Stepwise editing of a nanobody against the RelE toxin

The target was the addiction module toxin RelE from Gammaproteobacteria.

Target sequence: MRVFITDDFAKFMSKTLLSNADIMQVAAEVNSGLFDADLGGVLKKRIGAKGISKRDANRSIIALKRDDRIYFIDGWRKADVSKTGKEIPDKLLDAYRLVGRSLLAANEQQIQKDIQAGLLIEVGSER

Starting nanobody, numbered sequentially along the chain: QVQLVESGGGLVQAGGSLRLSCAASGYTDSIFIMGWYRQAPGKERELVAGIFTSSGSAYYADSVKGRFTISRDNAKNTVYLQMNSLKPEDTAVYYCAAFTRRGGFSDYWGQGTQVTVSS

This is the structural model for those sequences.
């Protein structure tokens, strides 16, 4: 299983104190089919602290999966999207699907180019 | 509140080029994605290209990949769509869109700019 995050998702992780270990655990759950919604290949998953539920701990993330690759492309805290009943607009979902088609079609050369450009980070490749 | 103003549309011969601009004003700090959509007569509005405002990562519909380039001037809150090798099938009203999350998900749209590609 290979796990990638976008630069935007890395900023979300830093702001919300999510570690690489946390994200590797979320990726294992996604890989096993544990996510809250499949929105036409765009996977939405809610994450929180295990055994402790606080408003600030509740987060939603957008993941993409193909074979052994998991990409995290966006995320937000529930508090940052404070309006109740707001769903992802259909036209925003189109944008996530477009990102998904592009990332999931990339070969290894394009993946490494995106990493060199700082647009992607591979999680768990650290030494 | 975000306002979007498109410009740069017009009539062009097939094989030609146009550059669209979209200037964002108002409360622009919470914009996290900007994009270009188009709507041909009798068809649904479709996404053409999108860009994440923080990373600058850009993504394209298959029908325009290799011909269109989206870019962003962060200092001016302006996105551009460079459209090359235009085809009659690209004829549509082109809309700029911006998406925000603060205070709930919201989308903002320009009034559109007509692009007409003659054979």
């Amino acid at each position: 299983m290979r796990v990638f995050i976008t630069d935007d998702f890395a900023k979300f992780m830093s702001k919300t104190l999510l570690s690489n270990a946390d994200i590797m655990q979320v990726a294992a759950e996604v890989n096993s089919g544990l996510f809250d919604a499949d929105l036409g290949g765009v996977l939405k998953k809610r994450i929180g602290a295990k055994g402790i539920s606080k408003r600030d701990a509740n987060r939603s993330i957008i993941a993409l999966k193909r074979d052994d690759r998991i990409y995290f492309i966006d995320g937000w805290r529930k508090a940052d999207v404070s309006k109740t009943g707001k769903e992802i607009p259909d036209k925003l979902l189109d944008a996530y699907r477009l990102v998904g088609r592009s990332l999931l079609a990339a070969n290894e050369q394009q993946i490494q180019k995106d990493i060199q450009a700082g647009l992607l980070i591979e999680v768990g490749s650290e030494r | 509140q975000v306002q979007l103003v498109e410009s740069g549309g017009g009539l062009v011969q097939a094989g030609g080029s146009l550059r669209l601009s979209c200037a964002a004003s108002g409360y622009t700090d919470s914009i996290f994605i900007m994009g270009w959509y188009r709507q041909a007569p009798g068809k649904e509005r479709e996404l053409v290209a999108g860009i994440f405002t923080s990373s600058g990562s850009a993504y394209y519909a298959d029908s325009v990949k290799g011909r269109f380039t989206i870019s962003r001037d962060n200092a001016k809150n302006t996105v551009y769509l460079q459209m090359n090798s235009l085809k009659p099938e690209d004829t549509a009203v082109y809309y700029c869109a911006a998406f925000t999350r603060r205070g709930g998900f919201s989308d903002y749209w320009g009034q559109g700019t007509q692009v007409t590609v003659s054979s």

All structures and effects on binding were predicted by computation rather than measured.

Step 1, Phe99→Tyr + Arg101→His + Gly103→Lys in CDR3, gave a large predicted loss against the starting nanobody, which remained the working design. Phe99 had rested on target Lys91 and Leu92, while Arg101 had formed a salt bridge with target Asp74 and lain against Trp76 and Val81. The variant could not be placed reliably. Histidine is shorter than arginine and mostly uncharged, so losing the salt bridge was one plausible cause.

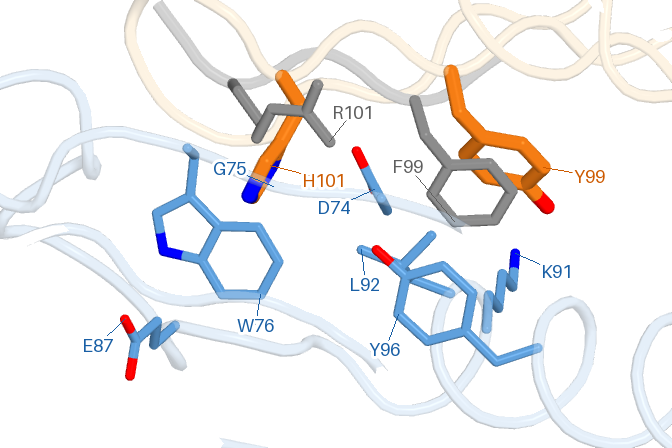
Arg101→His and Phe99→Tyr near target Asp74, Trp76, Lys91 and Leu92, with old side chains gray, new ones orange and target residues blue. In every panel, a dashed line is a polar contact in that particular model; the text counts only contacts that most of the models share.

In step 2, Phe99→Trp + Arg101→Tyr came out far behind in the prediction and was discarded. Again no dependable pose emerged. Tyrosine could not supply a positive charge for target Asp74, and tryptophan may have crowded the site beside Lys91 and Leu92.

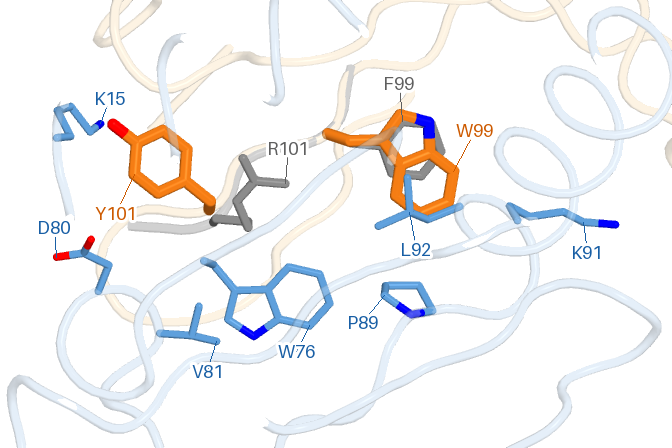
Arg101→Tyr and Phe99→Trp, overlaid on the earlier pose, with target Trp76, Val81, Lys91 and Leu92.

Step 3 combined Phe52→Asp + Tyr59→Asp + Gly104→Tyr and was less likely to bind, by the model. In CDR2, Phe52 had covered target Asp8 and Val99, and Tyr59 had covered Leu98, Val99 and Ser102. The new binding mode was uncertain, but small acidic side chains would be expected to suit this largely nonpolar helical surface poorly, especially beside Asp8.

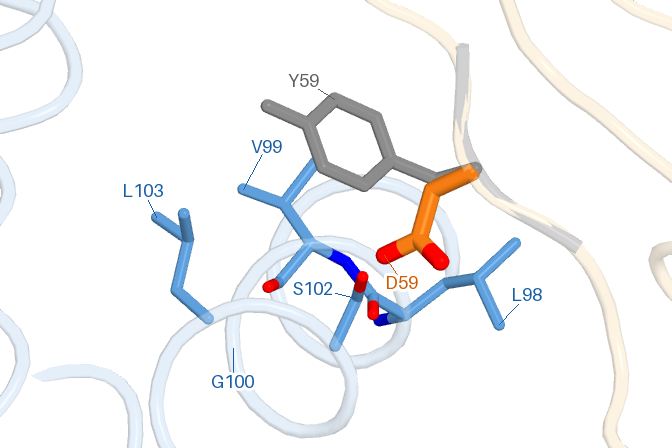
Tyr59→Asp, overlaid on the earlier pose, with target Leu98, Val99 and Ser102.

Phe32→Tyr + Gly103→Val, in step 4, brought a large predicted loss. Phe32 of CDR1 had leaned on target Leu92, and Gly103 had only grazed Asp80 and Ser82. With no trustworthy pose, the cause stayed open: the added hydroxyl may have fitted poorly by the leucine, or valine may have restricted a loop that needed glycine's flexibility.

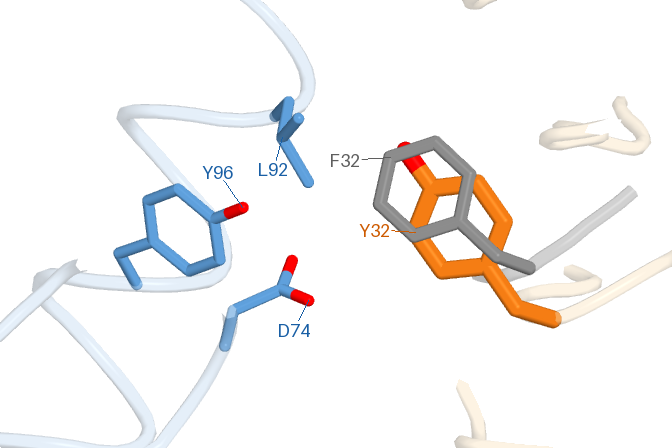
Phe32→Tyr with target Asp74, Leu92 and Tyr96.

Step 5, Phe32→Tyr + Tyr59→Ile, also fell behind in the prediction, and its placement was unresolved. Isoleucine kept position 59 hydrophobic but lacked the ring that had spanned target Leu98, Val99 and Ser102. Its effect could not be separated from that of the binder's Tyr32.

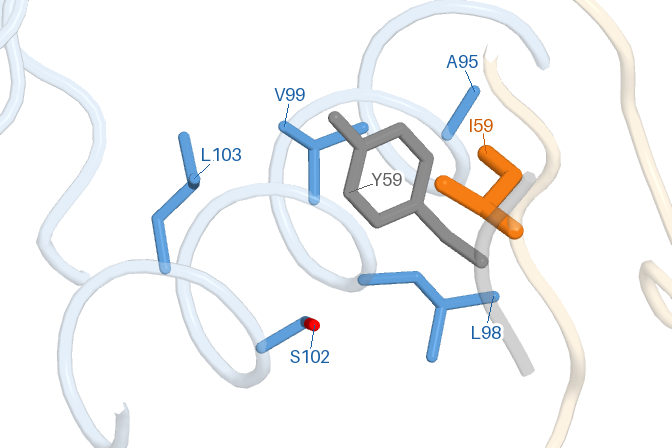
Tyr59→Ile with target Leu98, Val99 and Ser102.

In step 6, Ile33→Thr + Tyr59→Phe was much less likely to bind, by the model. Ile33 had made only marginal contact with target Leu92 and Tyr96. Threonine made that position smaller and more polar, while phenylalanine removed just the hydroxyl at position 59. The model gave no reliable complex, and the old contacts did not explain so large a change.

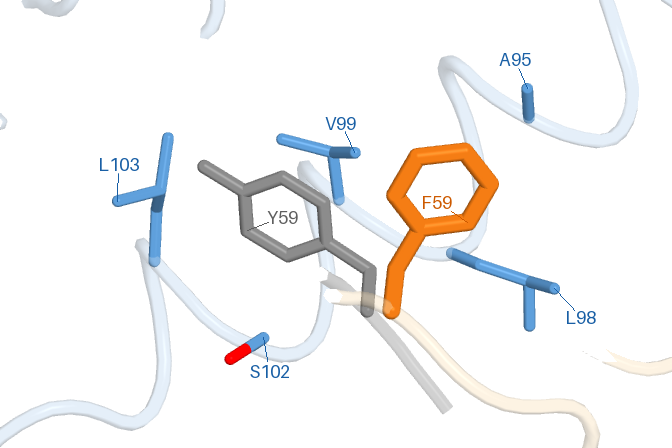
Tyr59→Phe with target Ala95, Leu98, Val99 and Ser102.

Step 7, Phe52→Trp + Ser57→Ala + Phe105→Leu, produced a predicted loss. Phe105 of CDR3 had sat among target Trp76, Val81, Ile88, Pro89 and Leu92, whereas Ser57 had merely brushed Leu119. The edits shrank one nonpolar side chain and enlarged another, the ring over target Asp8 and Val99, and left the pose uncertain.

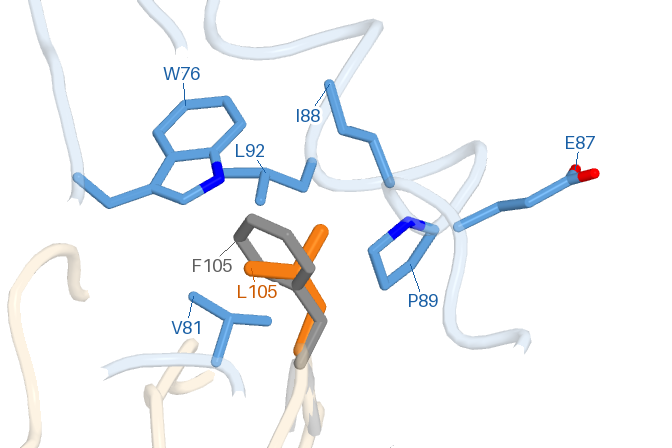
Phe105→Leu, overlaid on the earlier pose, with target Trp76, Val81, Ile88, Pro89 and Leu92.

In step 8, Phe52→Trp + Phe105→Leu came out far behind the working design in the prediction, again without a dependable pose. The variant differed from the previous one only in retaining the binder's Ser57. Its larger loss hinted that alanine there was helpful, although comparing two uncertain complexes gave weak evidence.

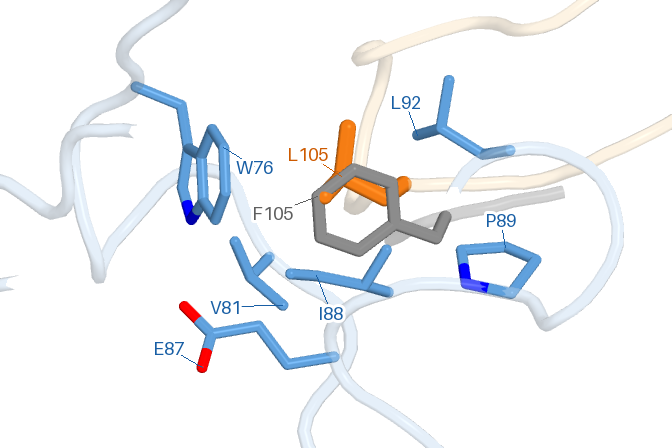
Phe105→Leu with target Trp76, Val81, Pro89 and Leu92.

Arg102→Phe + Gly104→Leu, in step 9, made the nanobody less likely to bind, by the model. Both CDR3 residues had lain at the edge of contact, Arg102 near target Asp80 and Gly104 near Val81 and Ser82. No convincing pose showed the larger hydrophobic groups finding partners. Removing a charge near Asp80 or stiffening the loop could have contributed.

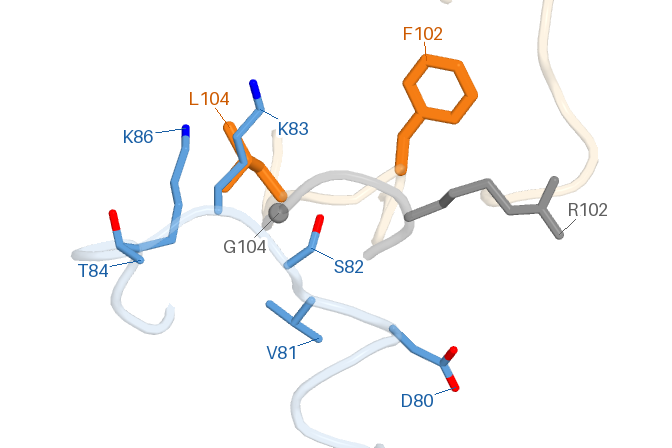
Gly104→Leu and Arg102→Phe, overlaid on the earlier pose, with target Asp80, Val81 and Ser82.

Step 10, Gly50→Tyr + Phe52→Leu + Arg101→Gln, led to a large predicted loss, so the starting sequence was still the working design. The variant had no reliable placement. Glutamine could not reproduce the salt bridge to target Asp74, and leucine offered less surface to Val99. Tyrosine also added considerable bulk where Gly50 had just reached target Leu98.

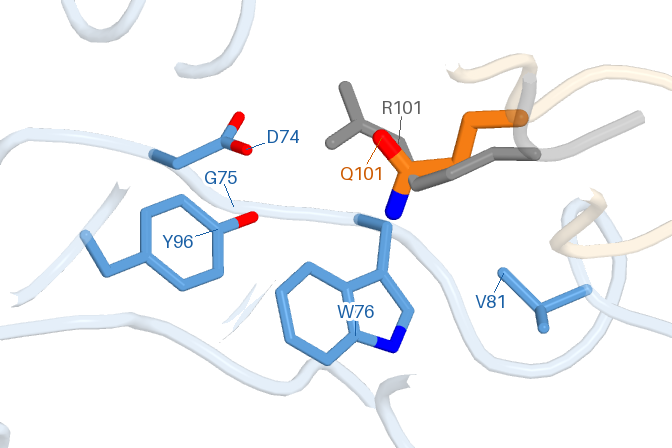
Arg101→Gln, overlaid on the earlier pose, with target Asp74, Trp76 and Val81.

In step 11, Ile33→Phe + Ser57→Ala gave a large predicted gain and became the working design. Where Ile33 had skimmed target Leu92 and Tyr96, Phe33 settled against Ala95, whose small side chain presumably left room for a ring. Ala57 touched target Asp8 and Leu119 only lightly. Nearby, the backbones of binder Ser54 and Ser55 gained hydrogen bonds to target Lys11 and Asp8, respectively, and Ser55 also met Asp7. Better nonpolar packing and a better seated CDR2 may both have contributed.

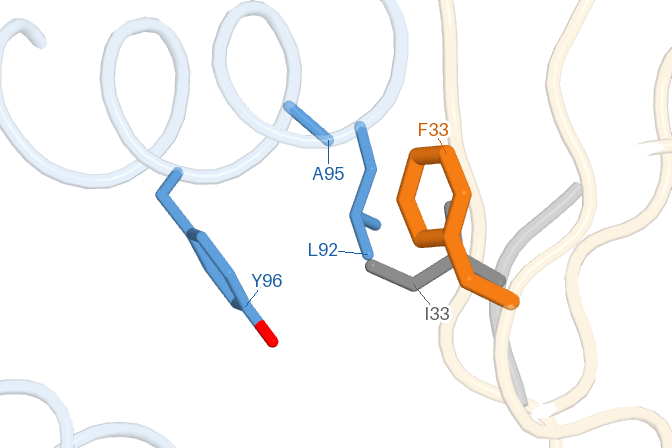
Ile33→Phe with target Leu92, Ala95 and Tyr96.

Step 12, Tyr59→Phe + Phe99→Tyr, came out far behind this design in the prediction and was dropped. Phe59 kept the old contacts and added target Leu103, while Tyr99 stayed on Lys91 and Leu92. Binder Gly104 gained a backbone hydrogen bond with target Asp80, but Arg101 lost its contact with Trp76. These modest shifts did not account well for the size of the loss.

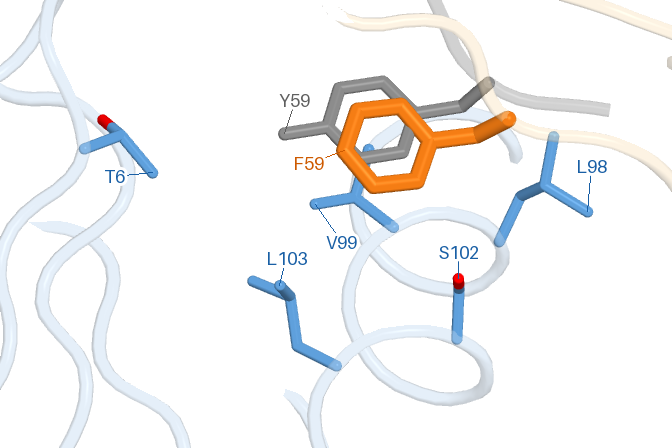
Tyr59→Phe with target Leu98, Val99, Ser102 and Leu103.

With Phe105→Leu + Asp107→Glu, in step 13, the nanobody was more likely to bind, by the model, and both edits entered the working design. Phe105 had contacted target Trp76, Ile88, Pro89 and Leu92, whereas Leu105 rested on Val81 and Pro89. Glu107 just reached Pro89, while Asp107 had lacked a steady partner. Binder Arg101 gained a hydrogen bond to target Tyr96, and Gly103 lost a backbone bond to Asp80. The smaller leucine may have let CDR3 resettle. Its appearance in the losses of steps 7 and 8 could therefore have reflected the accompanying Trp52 or the earlier background.

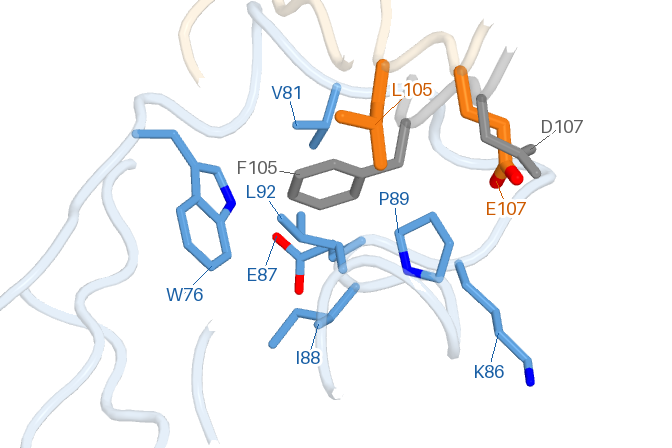
Phe105→Leu and Asp107→Glu with target Trp76, Val81, Pro89 and Leu92.

Step 14, Phe32→Asn + Ser55→Thr, resulted in a large predicted loss. Asn32 gave up the contact with target Leu92 and found no stable replacement. Thr55 stayed against target Asp7 but lost the side-chain and backbone hydrogen bonds to Asp8, although binder Ser54 picked up a bond to that residue. The pair thus appeared to weaken both a nonpolar and a polar attachment.

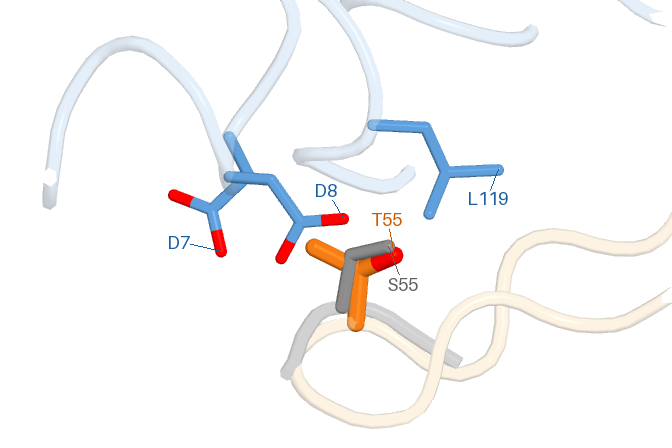
Ser55→Thr with target Asp7, Asp8 and Leu119.

In step 15, Ser55→Lys + Tyr59→Arg came out behind in the prediction. Despite its complementary charge, Lys55 lost the bonds to target Asp8 and only brushed Asp7, Gly118 and Leu119. Binder Ser54 also lost its backbone bond to Lys11. Arg59 kept the tyrosine's contacts, added target Leu103 and hydrogen-bonded to Ser102, while binder Phe52 reached Ala95 and Leu105 bonded to the Asp80 backbone. These additions apparently did not offset the disruption around the serines.

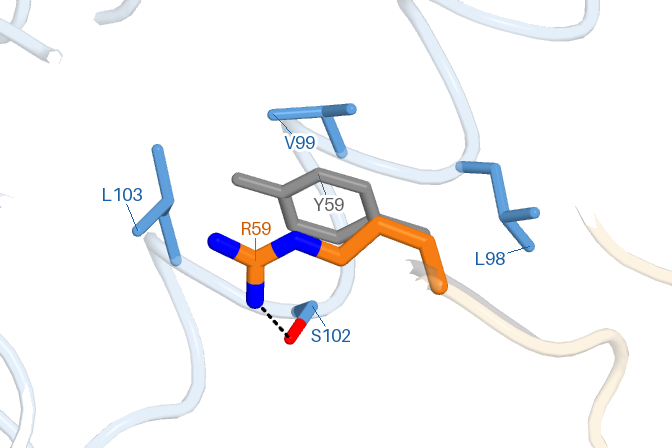
Tyr59→Arg with target Leu98, Val99, Ser102 and Leu103.

Gly50→Tyr + Arg101→Tyr, in step 16, was far less likely to bind, by the model, and was not kept. Arg101 had been engaging target Asp74, Trp76 and Tyr96, and the variant could not be placed with confidence. Every replacement of this arginine had accompanied a large loss, consistent with a need for its charge and reach, though crowding by binder Tyr50 near target Leu98 was also possible.

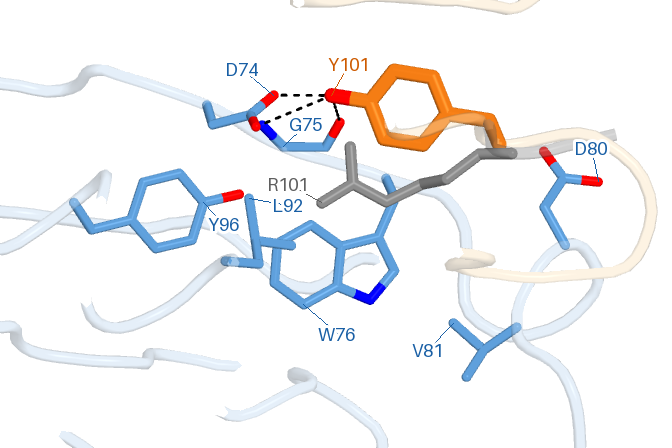
Arg101→Tyr with target Asp74, Trp76 and Tyr96.

Step 17, Met34→Ser + Thr100→Val + Ser106→Tyr, yielded a predicted gain and was carried forward. None of the original residues had held a steady target contact, nor did Ser34 or Val100, but Tyr106 lay against target Thr84. Binder Gly103 gained backbone hydrogen bonds with the backbones of Asp80, Ser82 and Lys83. The edits may together have steadied CDR3 along this target loop.

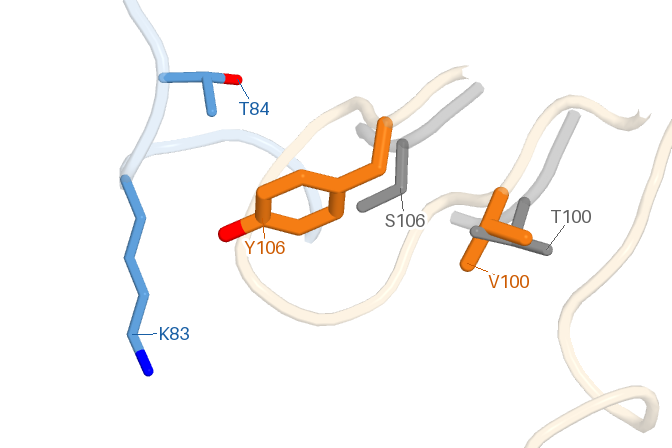
Ser106→Tyr and Thr100→Val with target Lys83 and Thr84.

This design was the best overall, far ahead of the start in the prediction and with a confidently modelled interface. It carried Ile33→Phe + Met34→Ser + Ser57→Ala + Thr100→Val + Phe105→Leu + Ser106→Tyr + Asp107→Glu.

Final sequence: QVQLVESGGGLVQAGGSLRLSCAASGYTDSIFFSGWYRQAPGKERELVAGIFTSSGAAYYADSVKGRFTISRDNAKNTVYLQMNSLKPEDTAVYYCAAFVRRGGLYEYWGQGTQVTVSS

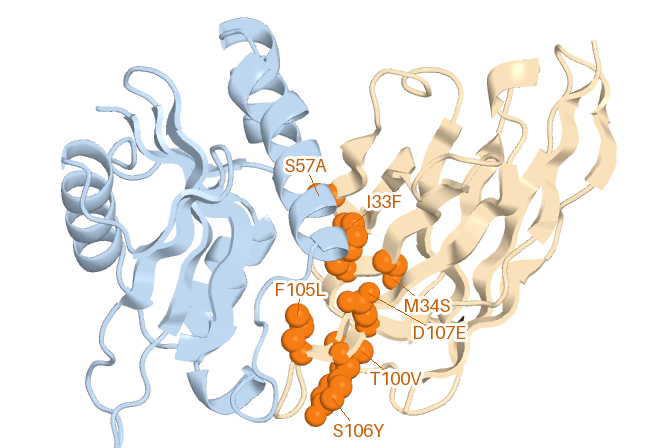
The final complex, with the target pale blue, the binder pale orange and side chains that differ from the start as orange spheres.

Because edits came in groups, the preferences at single positions remained inferences. The predictions favored aromatic coverage of the target helix from Lys91 to Ser102: binder Phe32 and Phe99 on Leu92, Phe33 on Ala95, Phe52 on Val99, and Tyr59 across Leu98, Val99 and Ser102. The unedited framework completed this face, with binder Tyr37, Arg45 and Trp109 around target Lys91, and Leu47 on Asp94, Ala95 and Leu98.

On the polar surfaces, the model favored small hydrogen-bonding serines at binder positions 54 and 55, facing target Asp7, Asp8 and Lys11, and a long, positive Arg101 reaching Asp74, Trp76 and Tyr96. Along target Asp80 to Pro89, it favored glycines at binder positions 103 and 104 for backbone pairing, followed by Leu105, Tyr106 and Glu107 against Thr84, Glu87 and Pro89. The predictions argued against combinations that removed Arg101, enlarged Ser55, put bulk on the glycines at 50, 103 or 104, or altered the rings at 32, 52, 59 and 99, even by as little as a hydroxyl.